The target was fibroblast growth factor 2.

Target sequence: MAASGITSLPALPEDGGAAFPPGHFKDPKRLYCKNGGFFLRIHPDGRVDGVREKSDPHVKLQLQAEERGVVSIKGVCANRYLAMKEDGRLLASKCVTEECFFFERLESNNYNTYRSRKYSSWYVALKRTGQYKLGSKTGPGQKAILFLPMSAKS

Starting minibinder sequence: QRPFTQEEYNVFVDEYEDAFGPGDSGLSPEQREFRREFEAFLRAHEGGRISEREAQRMLHRFLARFRRLQ

All structures and binding effects described here were predicted by computation, and none was measured.

The first trial made the substitution E17Y in the binder's first helix, and the variant was predicted to bind worse than the start. A negative charge gave way to a bulky aromatic ring, but neither design could be placed reliably on the target, so contacts could not explain the loss. The starting design remained the template, the best design so far and the basis for the next trial.

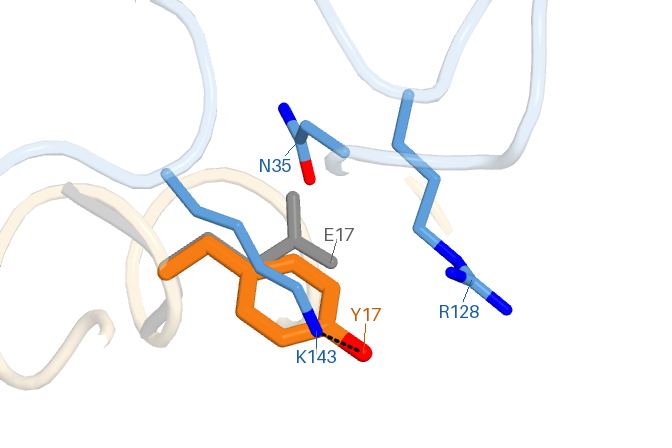
E17Y near target N35, R128 and K143, with the old binder laid onto the new pose, the old side chain in gray, the new one in orange and target residues in blue. In every panel, a dashed line is a polar contact in that particular model; a bond that most other predictions lack is treated as absent in the text.

Trial 2 tried E46L in the second helix, and predicted binding was worse. This exchanged an acid for a hydrophobic side chain, leaving the binder less negative and its position on the target still uncertain.

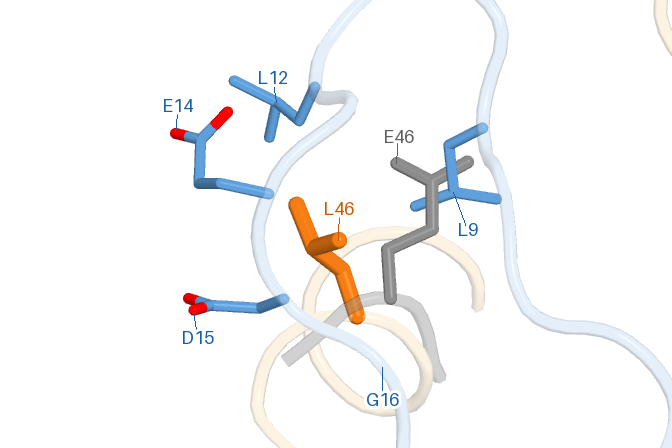
E46L near target L9, L12, E14, D15 and G16, with the old binder laid onto the new pose.

In trial 3, E17D and D18S together gave worse predicted binding. One shortened an acidic side chain on the first helix, and the other removed the charge next door. With no dependable model of the complex, their effects could not be traced or separated.

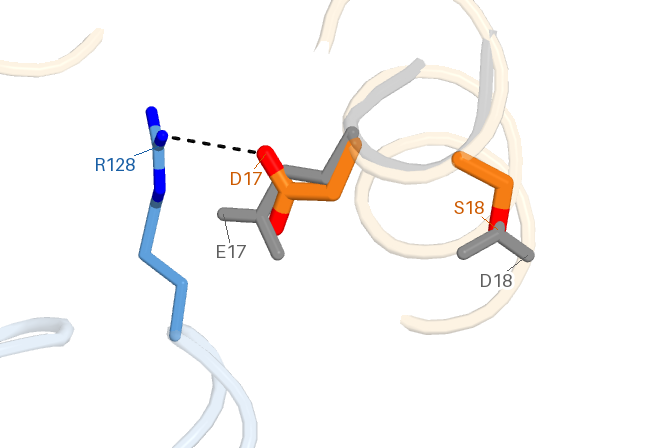
E17D and D18S near target R128, with the old binder laid onto the new pose.

D14N, in trial 4, was also predicted to bind worse. Asparagine is nearly the same shape as aspartate but neutral, so the lost charge on the first helix may have mattered, though the binder's placement was too uncertain to say how.

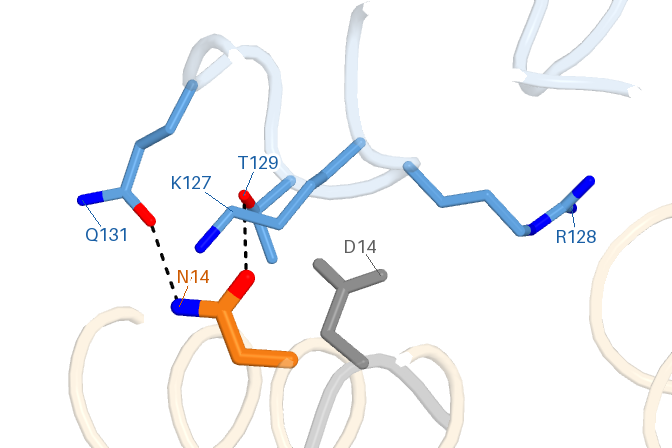
D14N beside target K127, R128, T129 and Q131.

Trial 5 combined V11I in the first helix with E46W in the second, and the pair was expected to bind worse. Both added hydrophobic bulk without producing a well-defined complex, which left no trustworthy contacts to interpret.

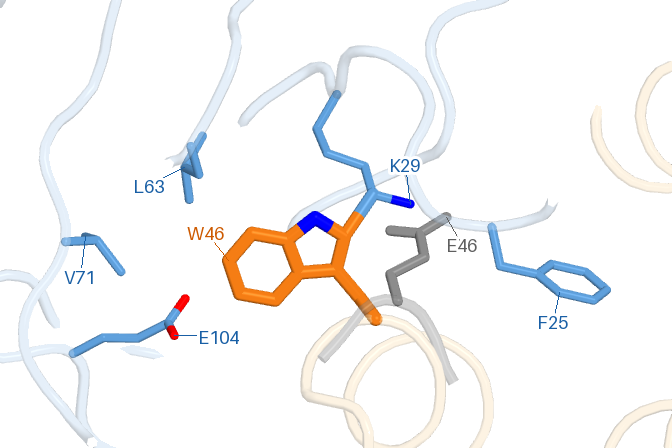
E46W near target F25, K29, L63, V71 and E104, with the old binder laid onto the new pose.

Trial 6 placed S25E in the loop after the first helix, and this design was predicted to bind better. The binder now settled into a well-defined position, although its new E25 made no lasting contact with the target. The site it occupied was rich in lysine and arginine, so the extra negative charge may have helped from a distance. The S25E design became the template.

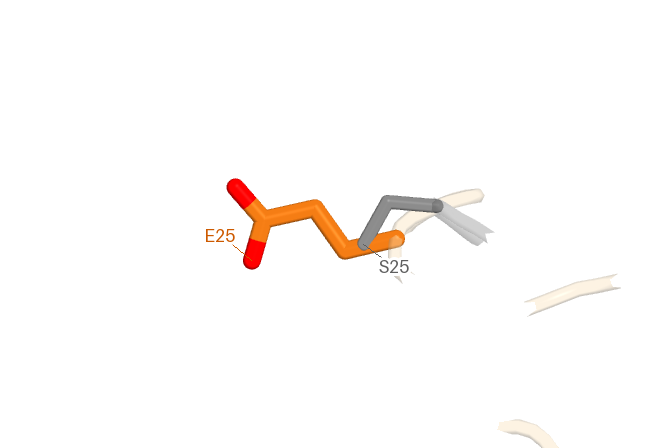
S25E in the binder's loop, with no target residue near enough to be drawn.

With F20Y, trial 7 left predicted binding about the same. Neither ring at this first-helix position engaged the target consistently, so the added hydroxyl apparently had little to act on. The template stayed as it was.

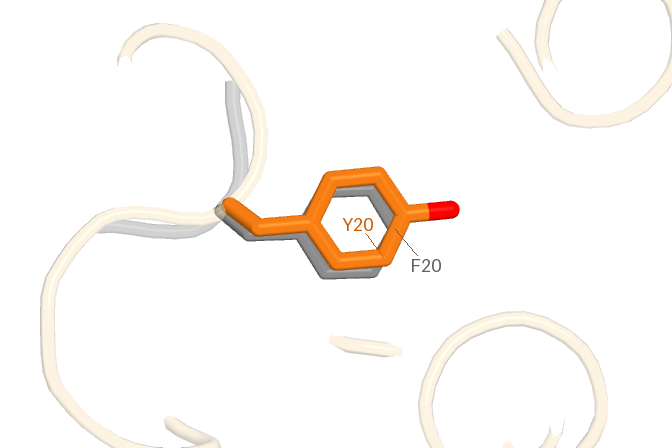
F20Y, with no target residue within drawing range.

Trial 8 paired D14L with E46Q, and the result was predicted to bind far worse. In the template, binder D14 lay against target K127 and R128, hydrogen bonding to the backbone of R128 and T129 and to the T129 side chain. From the second helix, binder E46 formed salt bridges with target R128 and K143. A leucine side chain cannot hydrogen bond, and glutamine has no charge for a salt bridge. The variant lost its defined position, and either substitution could have been responsible.

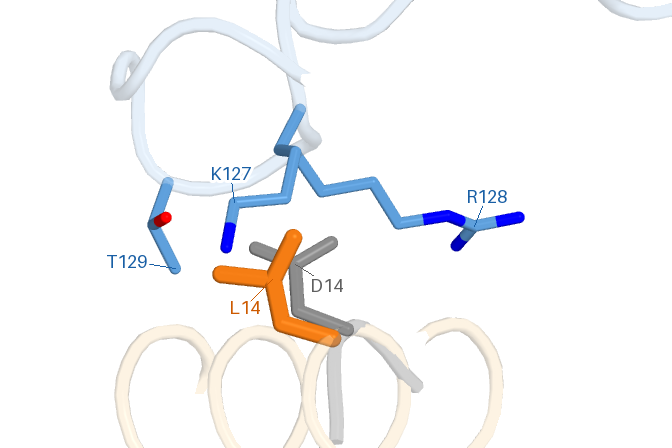
D14L beside target K127, R128 and T129, with the variant laid onto the earlier design's pose.

Trial 9 made two conservative substitutions in the second helix, E39D and L42I, and predicted binding improved. Binder position 39 had no persistent target contact before or after. At position 42, the leucine had none either, whereas the isoleucine just grazed target R128. Its branched shape may have fitted better beside that arginine, but so light a touch is thin evidence, and neither change was tried alone. Both were carried forward.

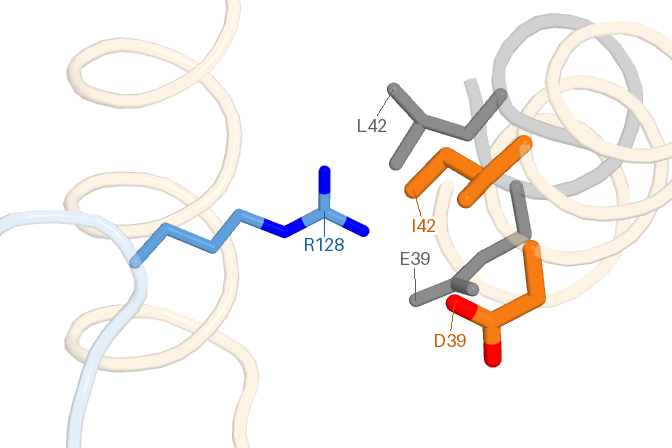
L42I and E39D, shown with target R128.

E7Y and D14L came together in trial 10, giving a design expected to bind far worse. Binder E7, early in the first helix, had only brushed target T129, while D14 had been hydrogen bonded to the target loop at R128 and T129. The complex could no longer be modelled with confidence. Losing the aspartate seemed the likelier cause, though the tyrosine could have contributed.

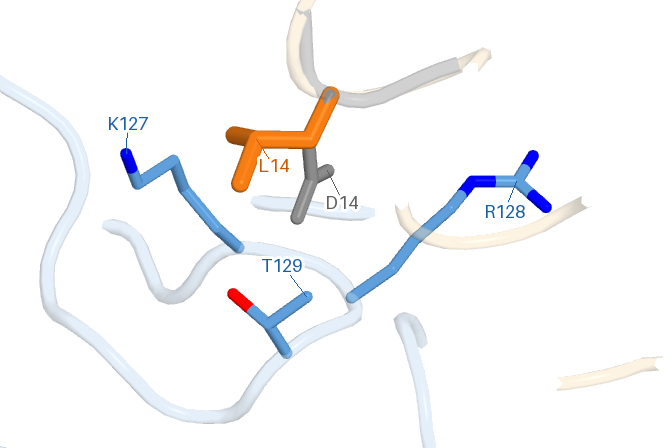
D14L and target K127, R128 and T129, with the variant superimposed on the earlier design's pose.

Trial 11 tested D14A alone, and predicted binding was far worse. Alanine removed the carboxylate that had bonded to target R128 and T129, and the binder had no clear placement without it. Such a small side chain is unlikely to clash, which pointed to the missing polar interactions as the problem.

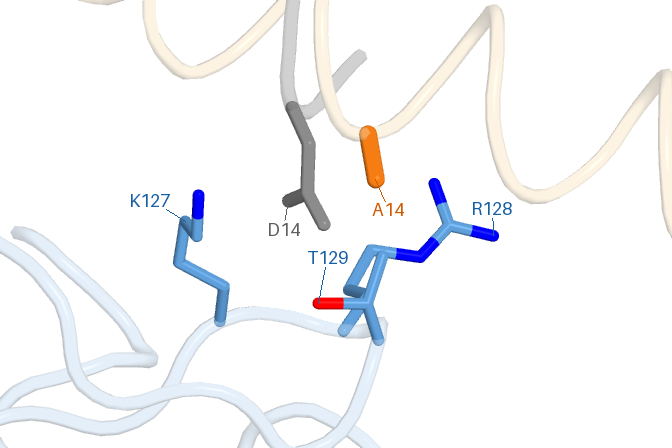
D14A beside target K127, R128 and T129.

Trial 12 returned to E46L, now on the current template, and the variant was predicted to bind far worse. The glutamate had paired with target R128 and K143. Leucine offered those positive groups no countercharge, and the binding position became uncertain, suggesting that the salt bridges helped hold the second helix against the target.

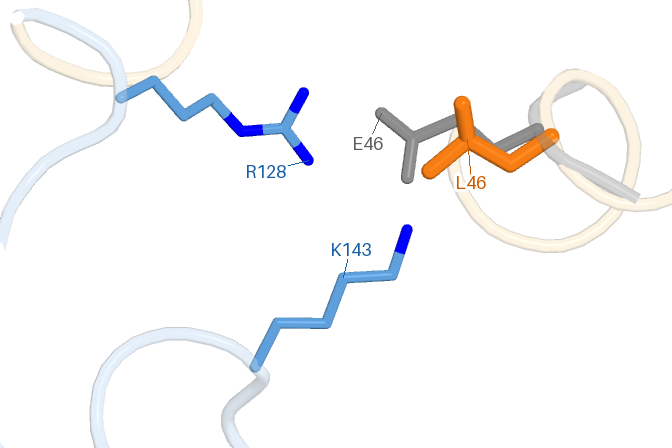
E46L beside target R128 and K143, with the variant laid onto the earlier design's pose.

V13L, in trial 13, made modelled binding far worse. Binder V13, on the first helix, had rested against target R128, and with leucine there no reliable arrangement emerged. Both side chains are hydrophobic, but leucine is longer and branches farther from the backbone. The space beside the arginine may have suited only the more compact shape.

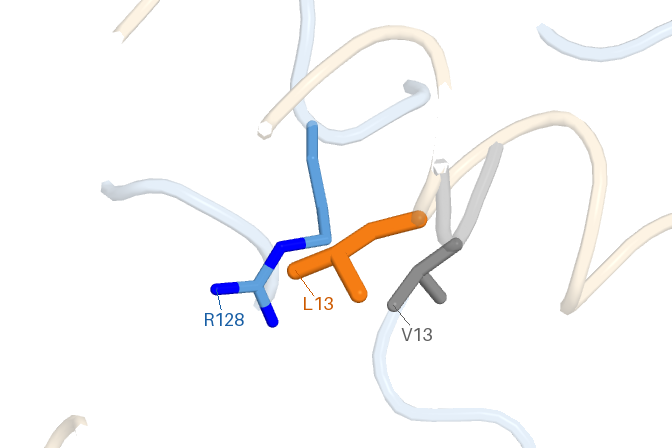
V13L next to target R128.

Trial 14 combined F4L, in the binder's N-terminal loop, with F20Y, and the design was predicted to bind better. Neither position held a steady contact with the target before or after, so the interface offered no explanation. F20Y alone had been neutral on an earlier template, which hinted at a role for F4L or for the combination without settling it. Both substitutions joined the template.

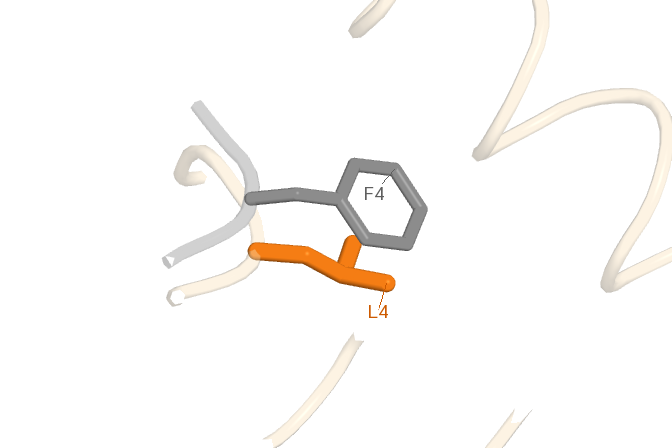
F4L, with no target residue close enough to appear.

In trial 15, D14S led to far worse predicted binding. Serine can hydrogen bond, but it is neutral and shorter than aspartate. Its hydroxyl probably could not replace a carboxylate that engaged both the target's backbone and the side chain of target T129, and the binder lost its settled position.

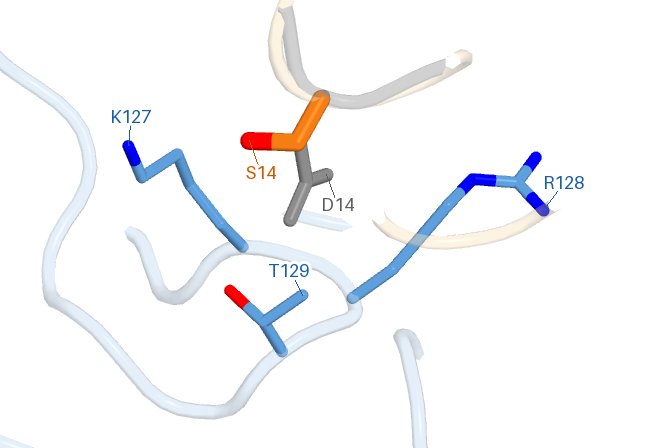
D14S beside target K127, R128 and T129, with the variant laid onto the earlier design's pose.

Trial 16 introduced G23N in the loop after the first helix, and the variant was expected to bind better. Like the glycine, the asparagine formed no lasting contact with the target, but neighbouring binder P22 now leaned against target T138. Replacing a flexible glycine may have favored a loop shape that brought the proline closer. G23N was kept.

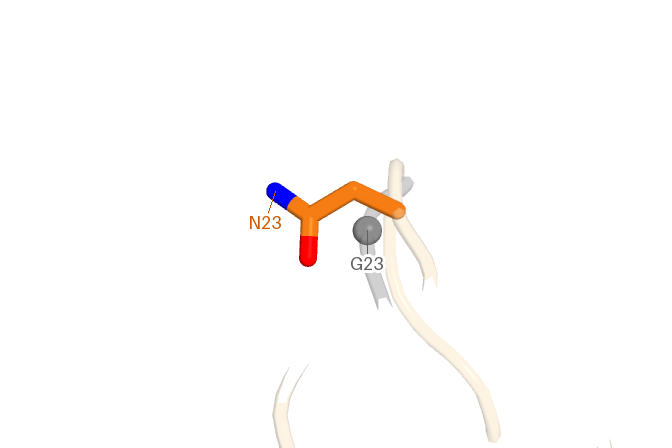
G23N in the binder's loop, with no target residue in drawing range.

Trial 17 brought in V13E and E46Q, and computed binding was far worse. The first put a charged group where valine had nestled against target R128, and the second neutralized the acid that had paired with target R128 and K143. The binder could no longer be placed reliably. The loss could not be divided between the two, but a new acid at binder position 13 evidently did not make up for the one removed at 46.

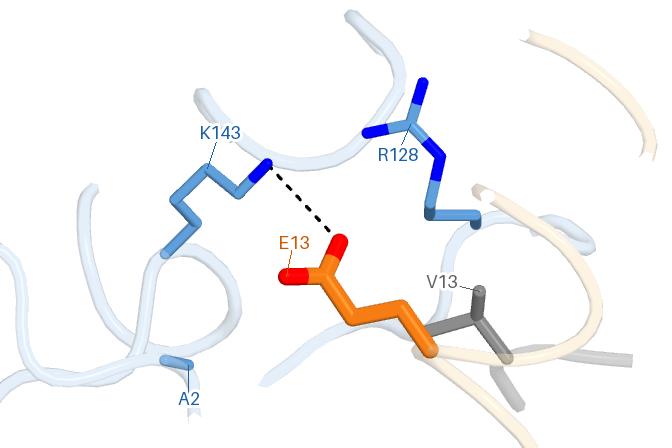
V13E with target A2, R128 and K143.

Trial 18 revisited D14N, which was predicted to bind far worse than the current template. Asparagine kept the size of the aspartate that had bonded to target R128 and T129, yet the complex became poorly defined. Backbone NH groups need hydrogen bond acceptors, and the amide swaps one accepting oxygen for a donor. It also gives up a negative charge beside target K127 and R128. Together with the alanine and serine results, this suggested that the site favored the carboxylate itself.

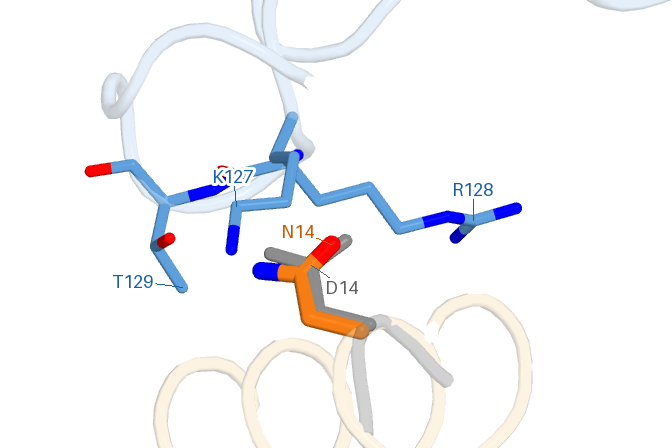
D14N beside target K127, R128 and T129, with the variant laid onto the earlier design's pose.

With N10S in trial 19, the design was predicted to bind far worse. Binder N10, on the first helix, had sat against target R128. The variant docked differently, with its serine touching target L148 and M150. The smaller side chain may have given the arginine too little support to preserve the original arrangement, and the template was retained.

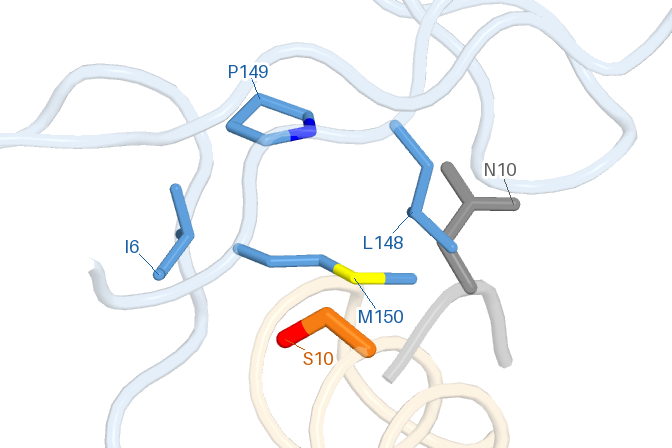
N10S near target I6, L148, P149 and M150, with the old binder laid onto the new pose.

The best design overall was the one from trial 16, which carried F4L, F20Y, G23N, S25E, E39D and L42I and was predicted to bind far better than the start.

Final sequence: QRPLTQEEYNVFVDEYEDAYGPNDEGLSPEQREFRREFDAFIRAHEGGRISEREAQRMLHRFLARFRRLQ

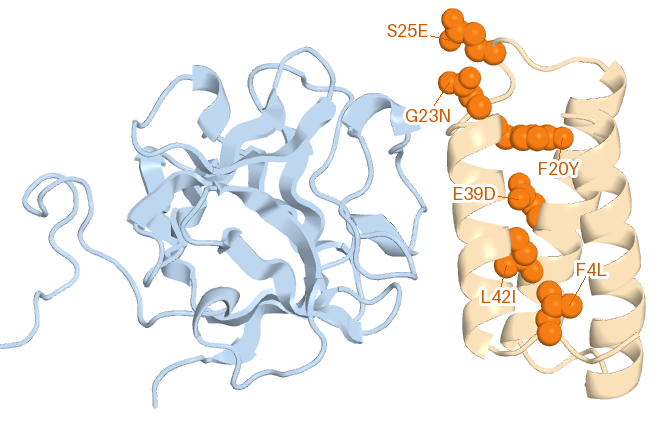
The whole final complex, with the target in pale blue, the binder in pale orange and the side chains that differ from the start as orange spheres.

For this target, the predictions favored an acidic binder fitted closely around target R128 and the nearby lysines. Binder position 14 called for aspartate, hydrogen bonded to the target loop at R128 and T129, with alanine, serine and even asparagine each predicted to bind far worse. Binder position 46 favored glutamate, bridging to target R128 and K143. A compact valine at binder position 13 and an asparagine at 10 lay against the same arginine, and the models tolerated neither a larger leucine at the former nor a smaller serine at the latter.

Around that core, the final model paired binder E17 with target K133 and binder D18 with target K127, and D18 also made a backbone hydrogen bond with target K137. Acids suited both positions, although they were varied only before the binder had a defined placement. Binder P22 rested on target K137 and T138 and was never substituted.

The predicted gains all came from positions with little or no direct target contact, in the binder's loops and on its helices outside the core. The predictions therefore favored exploring those places while keeping binder N10, V13, D14 and E46, and avoiding neutral or hydrophobic replacements for the acids that faced the target's positive patch.